Interviewer: The target is the bacterial ribonuclease VapC: MTSRAVFVDTGAWVALRYRRDSRHTTARTLLERLHTDGLGLVTTEWVLAETVTLLKARGAVDHAIALGEAMQSGQLGLFVESTPDRRRKAWQLFRRYRARAVGYVDCTSFAIMEELALRSYFGFDDDFAKAGFVAYG

The starting minibinder is: HAEEAARMTDEQLISEVKRVTKAAIHALFRGPSAEEAEGFADTLRAYYGEAKKRGLTRYMHMAGTVIWLLEGYLQDMS

The two are predicted to dock like this:
Amino acid sequence: MTSRAVFVDTGAWVALRYRRDSRHTTARTLLERLHTDGLGLVTTEWVLAETVTLLKARGAVDHAIALGEAMQSGQLGLFVESTPDRRRKAWQLFRRYRARAVGYVDCTSFAIMEELALRSYFGFDDDFAKAGFVAYG
Amino acid sequence: HAEEAARMTDEQLISEVKRVTKAAIHALFRGPSAEEAEGFADTLRAYYGEAKKRGLTRYMHMAGTVIWLLEGYLQDMS
């Protein structure tokens, strides 16, 4: 039974990948704490798409390919795929947030966290906290 | 490494993966040599591969993440 898990957002993957990212040290500290706490990781097809696009744009295409393959195989934890219901819920949230600077991938993440009853996220985007989720750490 | 992993009980393998994963995270904080990083990656890949054969991968998600991080670190050094 996977009763304890943390949602991993794009910012966490990017911060972990690049030593010069201003959040790199924090991200590695949180990763060690996640390991010590024995928490599972959850990410999504939309986070995959956003993350590999950013890594490729920053010159790490081979590492982006490795990440996408690892995500899809379950090597990095639960990989949540798009379904018609998940897309519908995410789109409803996207419409709800029309007046706020909340991106579509964030809306997909909120929809999945609600579906899986995940409260905590590993990431650096304040929009998760504004949506009522709790930053891990 | 593969031979060592194959000889371990399930409990030993899970314990060793947790230990080596923690050590690898700590090494990444310090900036390991290419040889040290390669050693961690080789060990973790072997342990992960054996765990996958045994159906134990639900215990290995952090190790999988650290393998990915070690690979990126090595790419940056080359």

Designer: All structures and binding effects here are computational predictions, with no experimental measurements behind them.

Interviewer: The first step swaps G64E and Q75H into the binder's fourth helix. Does that damage predicted binding?

Designer: It does, severely. In the parent, the backbone of binder Gly64 hydrogen-bonds to target Gln75, while the binder's own Gln75 only grazes target Arg17, Asp62 and His63. The variant has no reliable pose. Glutamate may crowd a spot that suits glycine, but either swap could be responsible.

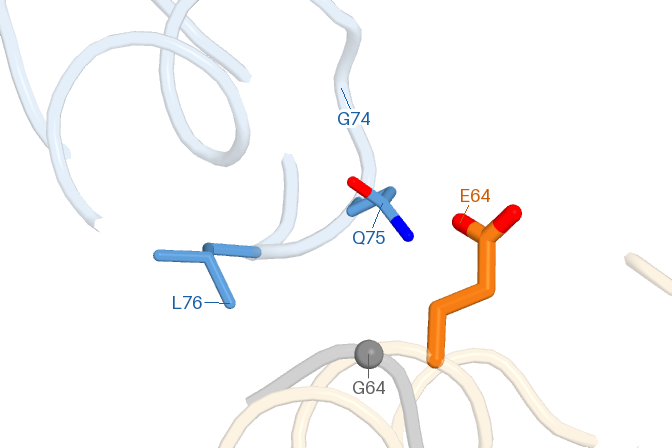
G64E beside target Gly74, Gln75 and Leu76, with the old side chain gray, the new one orange and target residues blue. Here and below, any dashes link polar atoms that lie close in one sampled model; only those that persist from model to model count as bonds in the text.

Interviewer: Does Y48R, in the third helix, improve predicted affinity?

Designer: No, it holds steady. Binder Tyr48 rests against target Gln75, and arginine hydrogen-bonds to it instead. Binder Gly64 loses its bond to that same glutamine, so the changes may cancel. The starting design remains the parent.

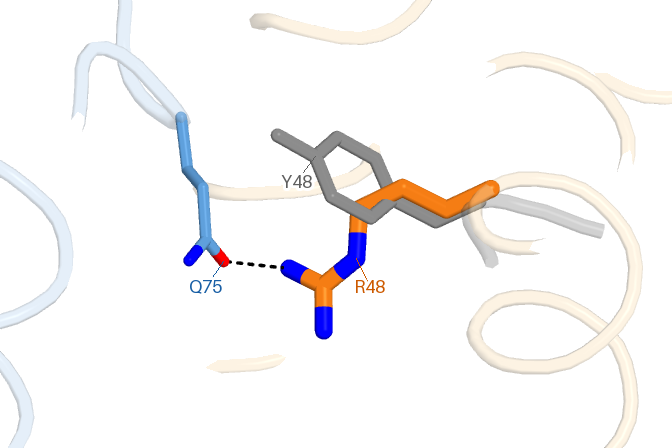
Y48R with target Gln75.

Interviewer: Does L28F, in the second helix, make a better binder?

Designer: No, a worse one is predicted. The backbone of binder Leu28 hydrogen-bonds to target Arg28, whereas phenylalanine loses that bond and just brushes target Arg19. Binder Asp76 gains a bond to target His63, but binder Trp68 loses some of its bonding there, along with its contact with target Leu55. The ring may be shifting how the binder sits.

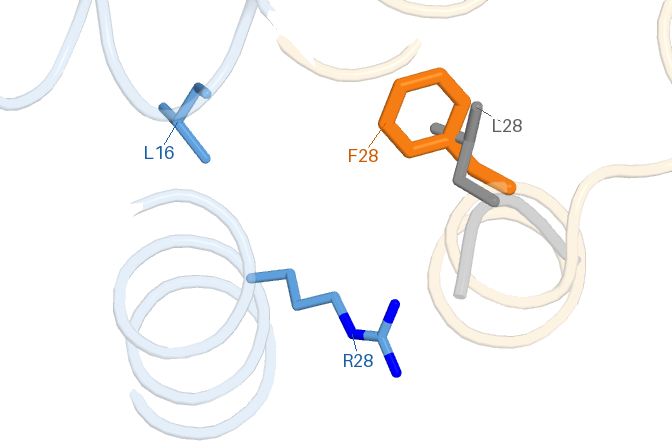
L28F with target Leu16 and Arg28.

Interviewer: I need something at least as good as the parent. Does F29D with M60S clear that bar?

Designer: Yes, and it is predicted to surpass it. In the second helix, binder Phe29 lies against target Arg28 and Thr29, with a backbone bond to the arginine. Aspartate forms a salt bridge with that arginine instead. Binder position 60 only skims target Gln75 either way.

Elsewhere, binder Arg58 picks up target Gly38 and binder Thr65 meets target Leu31, while binder Lys18 and Thr21 let go of target His35. A polar partner plausibly suits the arginine, though neither swap is isolated. Both carry forward into the new parent.

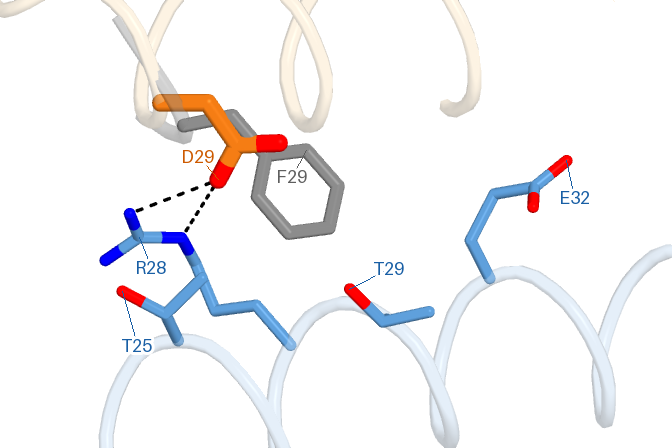
F29D with target Thr25, Arg28, Thr29 and Glu32.

Interviewer: Does T65Q, in the fourth helix, harm binding?

Designer: It doesn't; predicted binding improves. Binder Thr65 touches target Leu31 and hydrogen-bonds to the backbone of target Leu76. Glutamine keeps both, adds packing with target Leu41 and Leu76, and hydrogen-bonds to target His35. Its longer arm seems to fill the space among the leucines while its amide reaches polar partners. This becomes the parent.

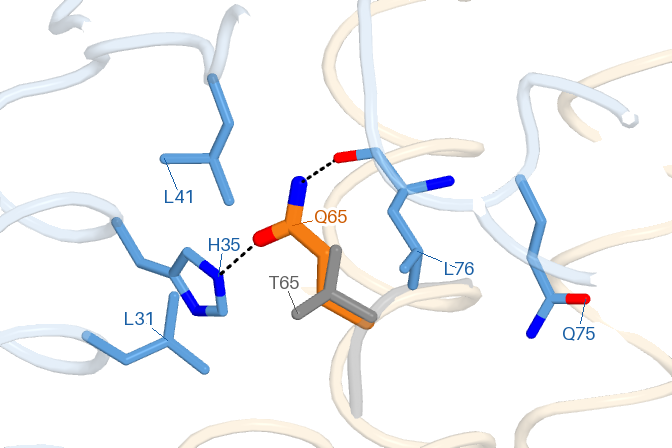
T65Q with target Leu31, His35, Leu41, Gln75 and Leu76.

Interviewer: Can you tell me whether H61N, one turn earlier, raises affinity?

Designer: No, predicted affinity is level. Binder His61 bonds to the backbone of target Gly74 and leans on Leu76 and Gly77 in the same loop. Asparagine gives up the packing but bonds to the backbone at both Gly74 and Gln75, perhaps an even trade. The parent stays.

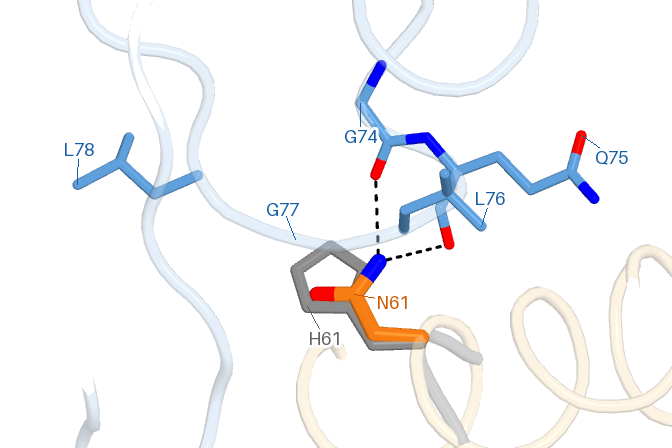
H61N beside the target stretch from Gly74 to Leu78.

Interviewer: Is the binder any better with L28K and M62I?

Designer: No, it is predicted to be worse. Binder Leu28 now nestles against target Arg28. Lysine keeps the contact but brings a positive charge close to another. In the fourth helix, binder position 62 touches target His35 as either methionine or isoleucine. Repulsion is a plausible cause, though the isoleucine may contribute.

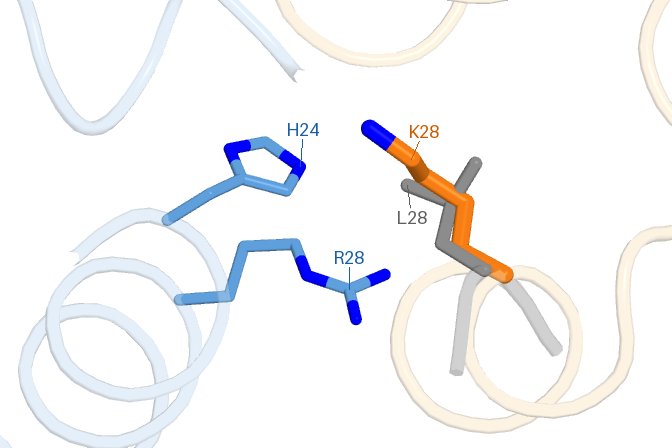
L28K with target His24 and Arg28.

Interviewer: Does D29Q with Y48M at least equal the parent?

Designer: Yes, the prediction is a match. Binder Gln29 replaces the salt bridge with hydrogen bonds to target Arg28 and Thr29. Binder Met48 hardly reaches target Gln75, where tyrosine makes firm contact, and binder Leu28, His61 and Tyr73 lose some packing. The salt bridge appears replaceable by neutral hydrogen bonds. Neither swap is kept.

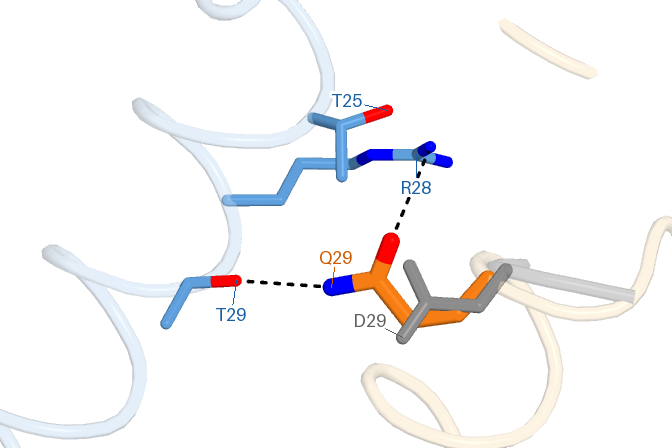
D29Q with target Thr25, Arg28 and Thr29.

Interviewer: Does Q65K hurt binding?

Designer: It does; predicted binding suffers badly. Binder Lys65 still touches target Leu41 and Leu76, but loses Leu31 and glutamine's bonds to His35 and the Leu76 backbone, bonding to the backbone of target Leu39 instead. The second helix shifts its contacts too: binder Thr21 and Ile25 meet target His35, while binder His26 and Leu28 release target Glu32 and Arg28. A charged tip probably fits poorly among these leucines.

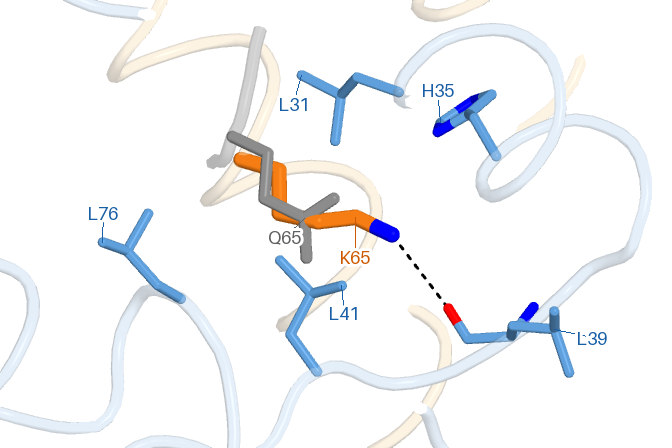
Q65K with target Leu31, His35, Leu39, Leu41 and Leu76.

Interviewer: And does Q65L improve affinity?

Designer: No, predicted affinity drops sharply. Leucine contacts target Leu31, Leu41 and Leu76 just as glutamine does, but its side chain cannot hydrogen-bond to His35 or the Leu76 backbone. Binder Leu28 and Tyr73 also lose their contacts. I infer that this site needs its polar partners satisfied, however greasy it looks.

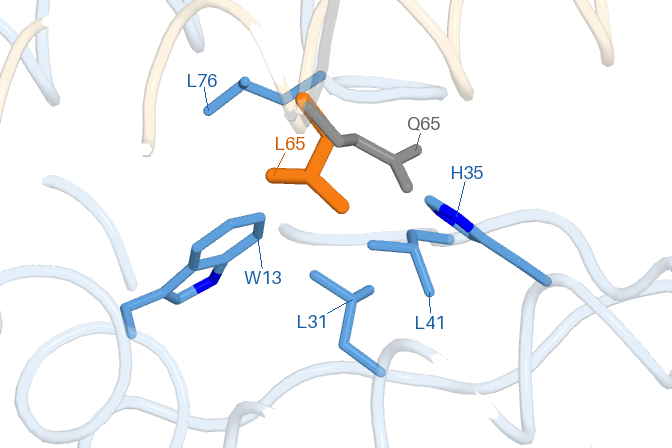
Q65L with target Trp13, Leu31, His35, Leu41 and Leu76.

Interviewer: Does Y73H, late in the fourth helix, give a better binder?

Designer: No, it's no different in the predictions. Binder Tyr73 lies against target Arg19, and the smaller histidine finds no lasting contact. That interaction seems to contribute little.

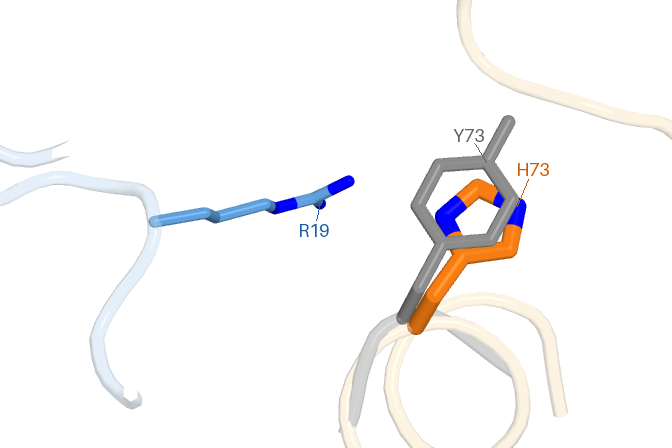
Y73H with target Arg19.

Interviewer: Does M62Q measure up to the parent?

Designer: Yes, it is predicted to match it. Binder Met62 and its replacement both rest on target His35. Glutamine has similar length and flexibility, which may be enough here.

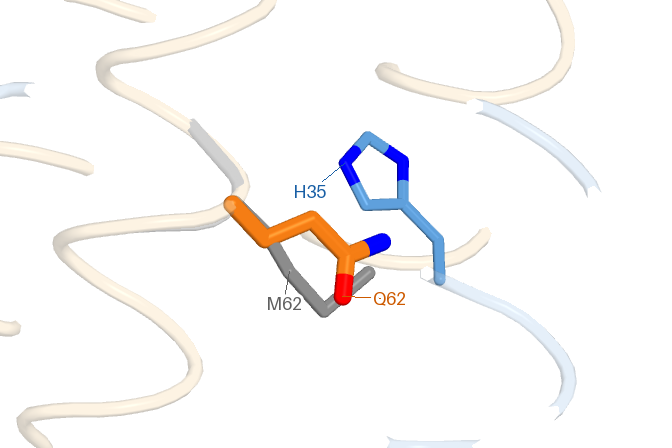
M62Q with target His35.

Interviewer: Do R58K and I67V, both in the fourth helix, weaken binding?

Designer: They don't; computed binding is stable. Binder Arg58 touches target Gly38 and sits near the like charge of target Arg4. Lysine keeps the Gly38 contact without that close approach, though it is still positive. Binder position 67 scarcely meets target Gln75 before or after. These conservative swaps are not kept.

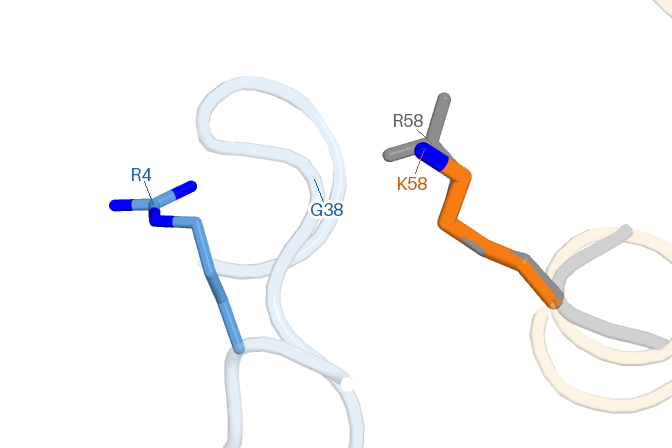
R58K with target Arg4 and Gly38.

Interviewer: Would L28M increase affinity?

Designer: No, the modelled affinity is steady. Methionine lies along target Arg28 as leucine does. An uncharged, non-aromatic side chain seems to suit this spot.

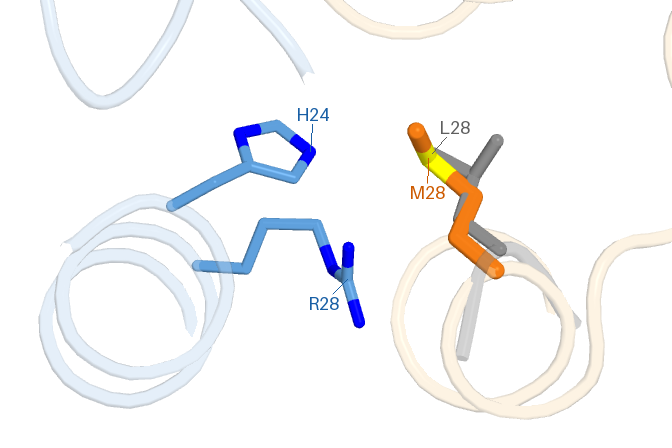
L28M with target His24 and Arg28.

Interviewer: Does Y48M alone make a better binder?

Designer: No, the prediction is about the same. Contact with target Gln75 fades, and binder His61 comes off target Leu76, at no evident cost. That also suggests Y48M isn't masking a large effect of D29Q in the earlier pair.

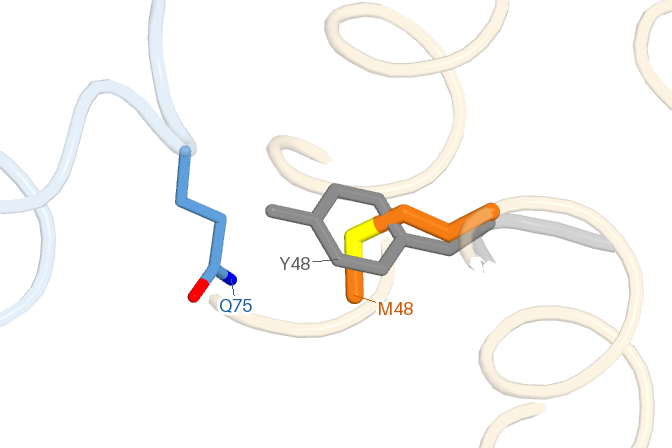
Y48M with target Gln75.

Interviewer: Does Y48F with W68R reach the parent's level?

Designer: No, it is predicted to fall short. Binder Phe48 keeps tyrosine's contact with target Gln75. Binder Trp68, in the fourth helix, spreads across target Trp13, Leu16, Arg17, Leu67 and Leu76, with a backbone bond to Arg17. Arginine loses Trp13, Leu16 and that bond, and puts a positive charge beside Arg17. Binder Gln75 also loses target Arg17 and Asp62. Since position 48 tolerates other swaps, W68R is the likelier cause, though it isn't isolated.

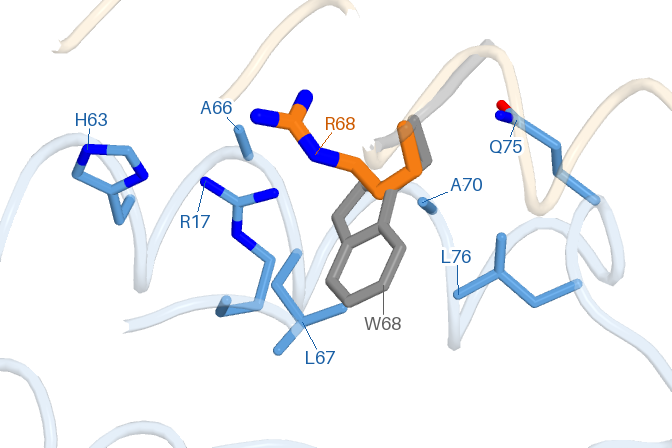
W68R with target Arg17, His63, Ala66, Leu67, Ala70, Gln75 and Leu76.

Interviewer: Do M62N and Q65Y together impair binding?

Designer: They do; predicted binding is far worse. The parent's Met62 and Gln65 both engage target His35, but the variant settles into no trustworthy pose, so there are no new contacts to read. Tyrosine may be too large for the space among the leucines, although I can't separate its effect from asparagine's.

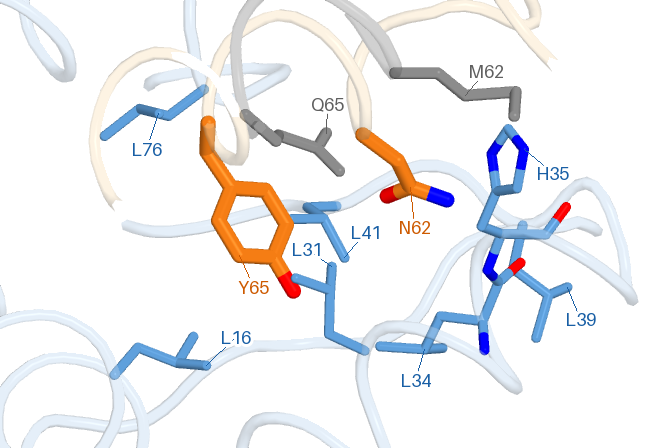
Q65Y and M62N with target Leu16, Leu31, Leu34, His35, Leu39, Leu41 and Leu76.

Interviewer: Do D29N and Q65H improve affinity?

Designer: No, predicted affinity holds. Binder Asn29 hydrogen-bonds to target Arg28 in place of the salt bridge. Binder His65 preserves glutamine's leucine contacts and its bonds to target His35 and the Leu76 backbone, and also presses against His35. Binder Tyr73 drops its contact. The result supports the idea that position 65 needs both packing and suitably placed hydrogen bonds. The parent stays.

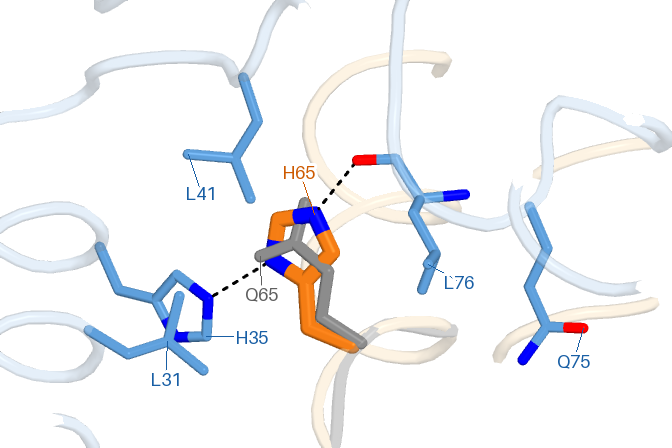
Q65H with target Leu31, His35, Leu41, Gln75 and Leu76.

Interviewer: Which design comes out best overall?

Designer: The one carrying F29D, M60S and T65Q. It is predicted to bind far better than the start, with a confidently modelled interface: HAEEAARMTDEQLISEVKRVTKAAIHALDRGPSAEEAEGFADTLRAYYGEAKKRGLTRYSHMAGQVIWLLEGYLQDMS

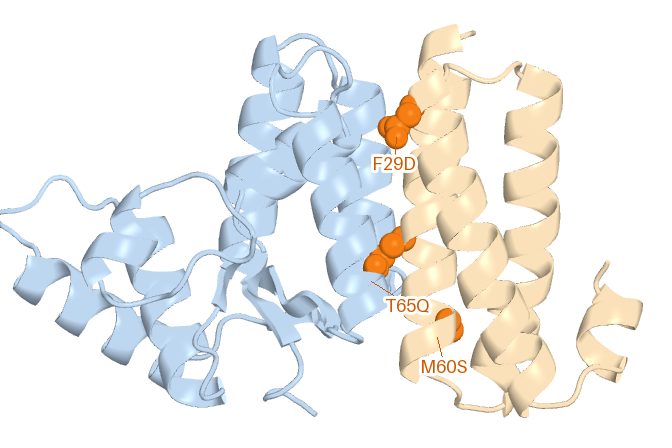
The whole final complex, with the target pale blue, the binder pale orange and the side chains that differ from the start as orange spheres.

Interviewer: What does this target want from a binder?

Designer: The predictions favor an interface carried by the binder's fourth helix, supported by the second. The clearest preference is at binder position 65: a neutral, polar side chain that fits among target Leu31, Leu41 and Leu76 while bonding to His35 and the Leu76 backbone. Glutamine does this, and histidine appears to as well. Leucine and lysine cost a great deal.

Around target Arg28, they favor leucine or methionine at binder position 28, rather than phenylalanine, and a polar partner at 29, which need not be charged. Binder Trp68 against the hydrophobic patch by target Trp13, and Gly64 beside target Gln75, look worth keeping, although both are changed only in pairs. Binder positions 48, 58, 61, 62, 67 and 73 tolerate at least some swaps without predicted gain.

The paired swaps further suggest avoiding positive charges beside target Arg17 and Arg28, and extra bulk at binder position 64 or a ring as large as tyrosine at 65.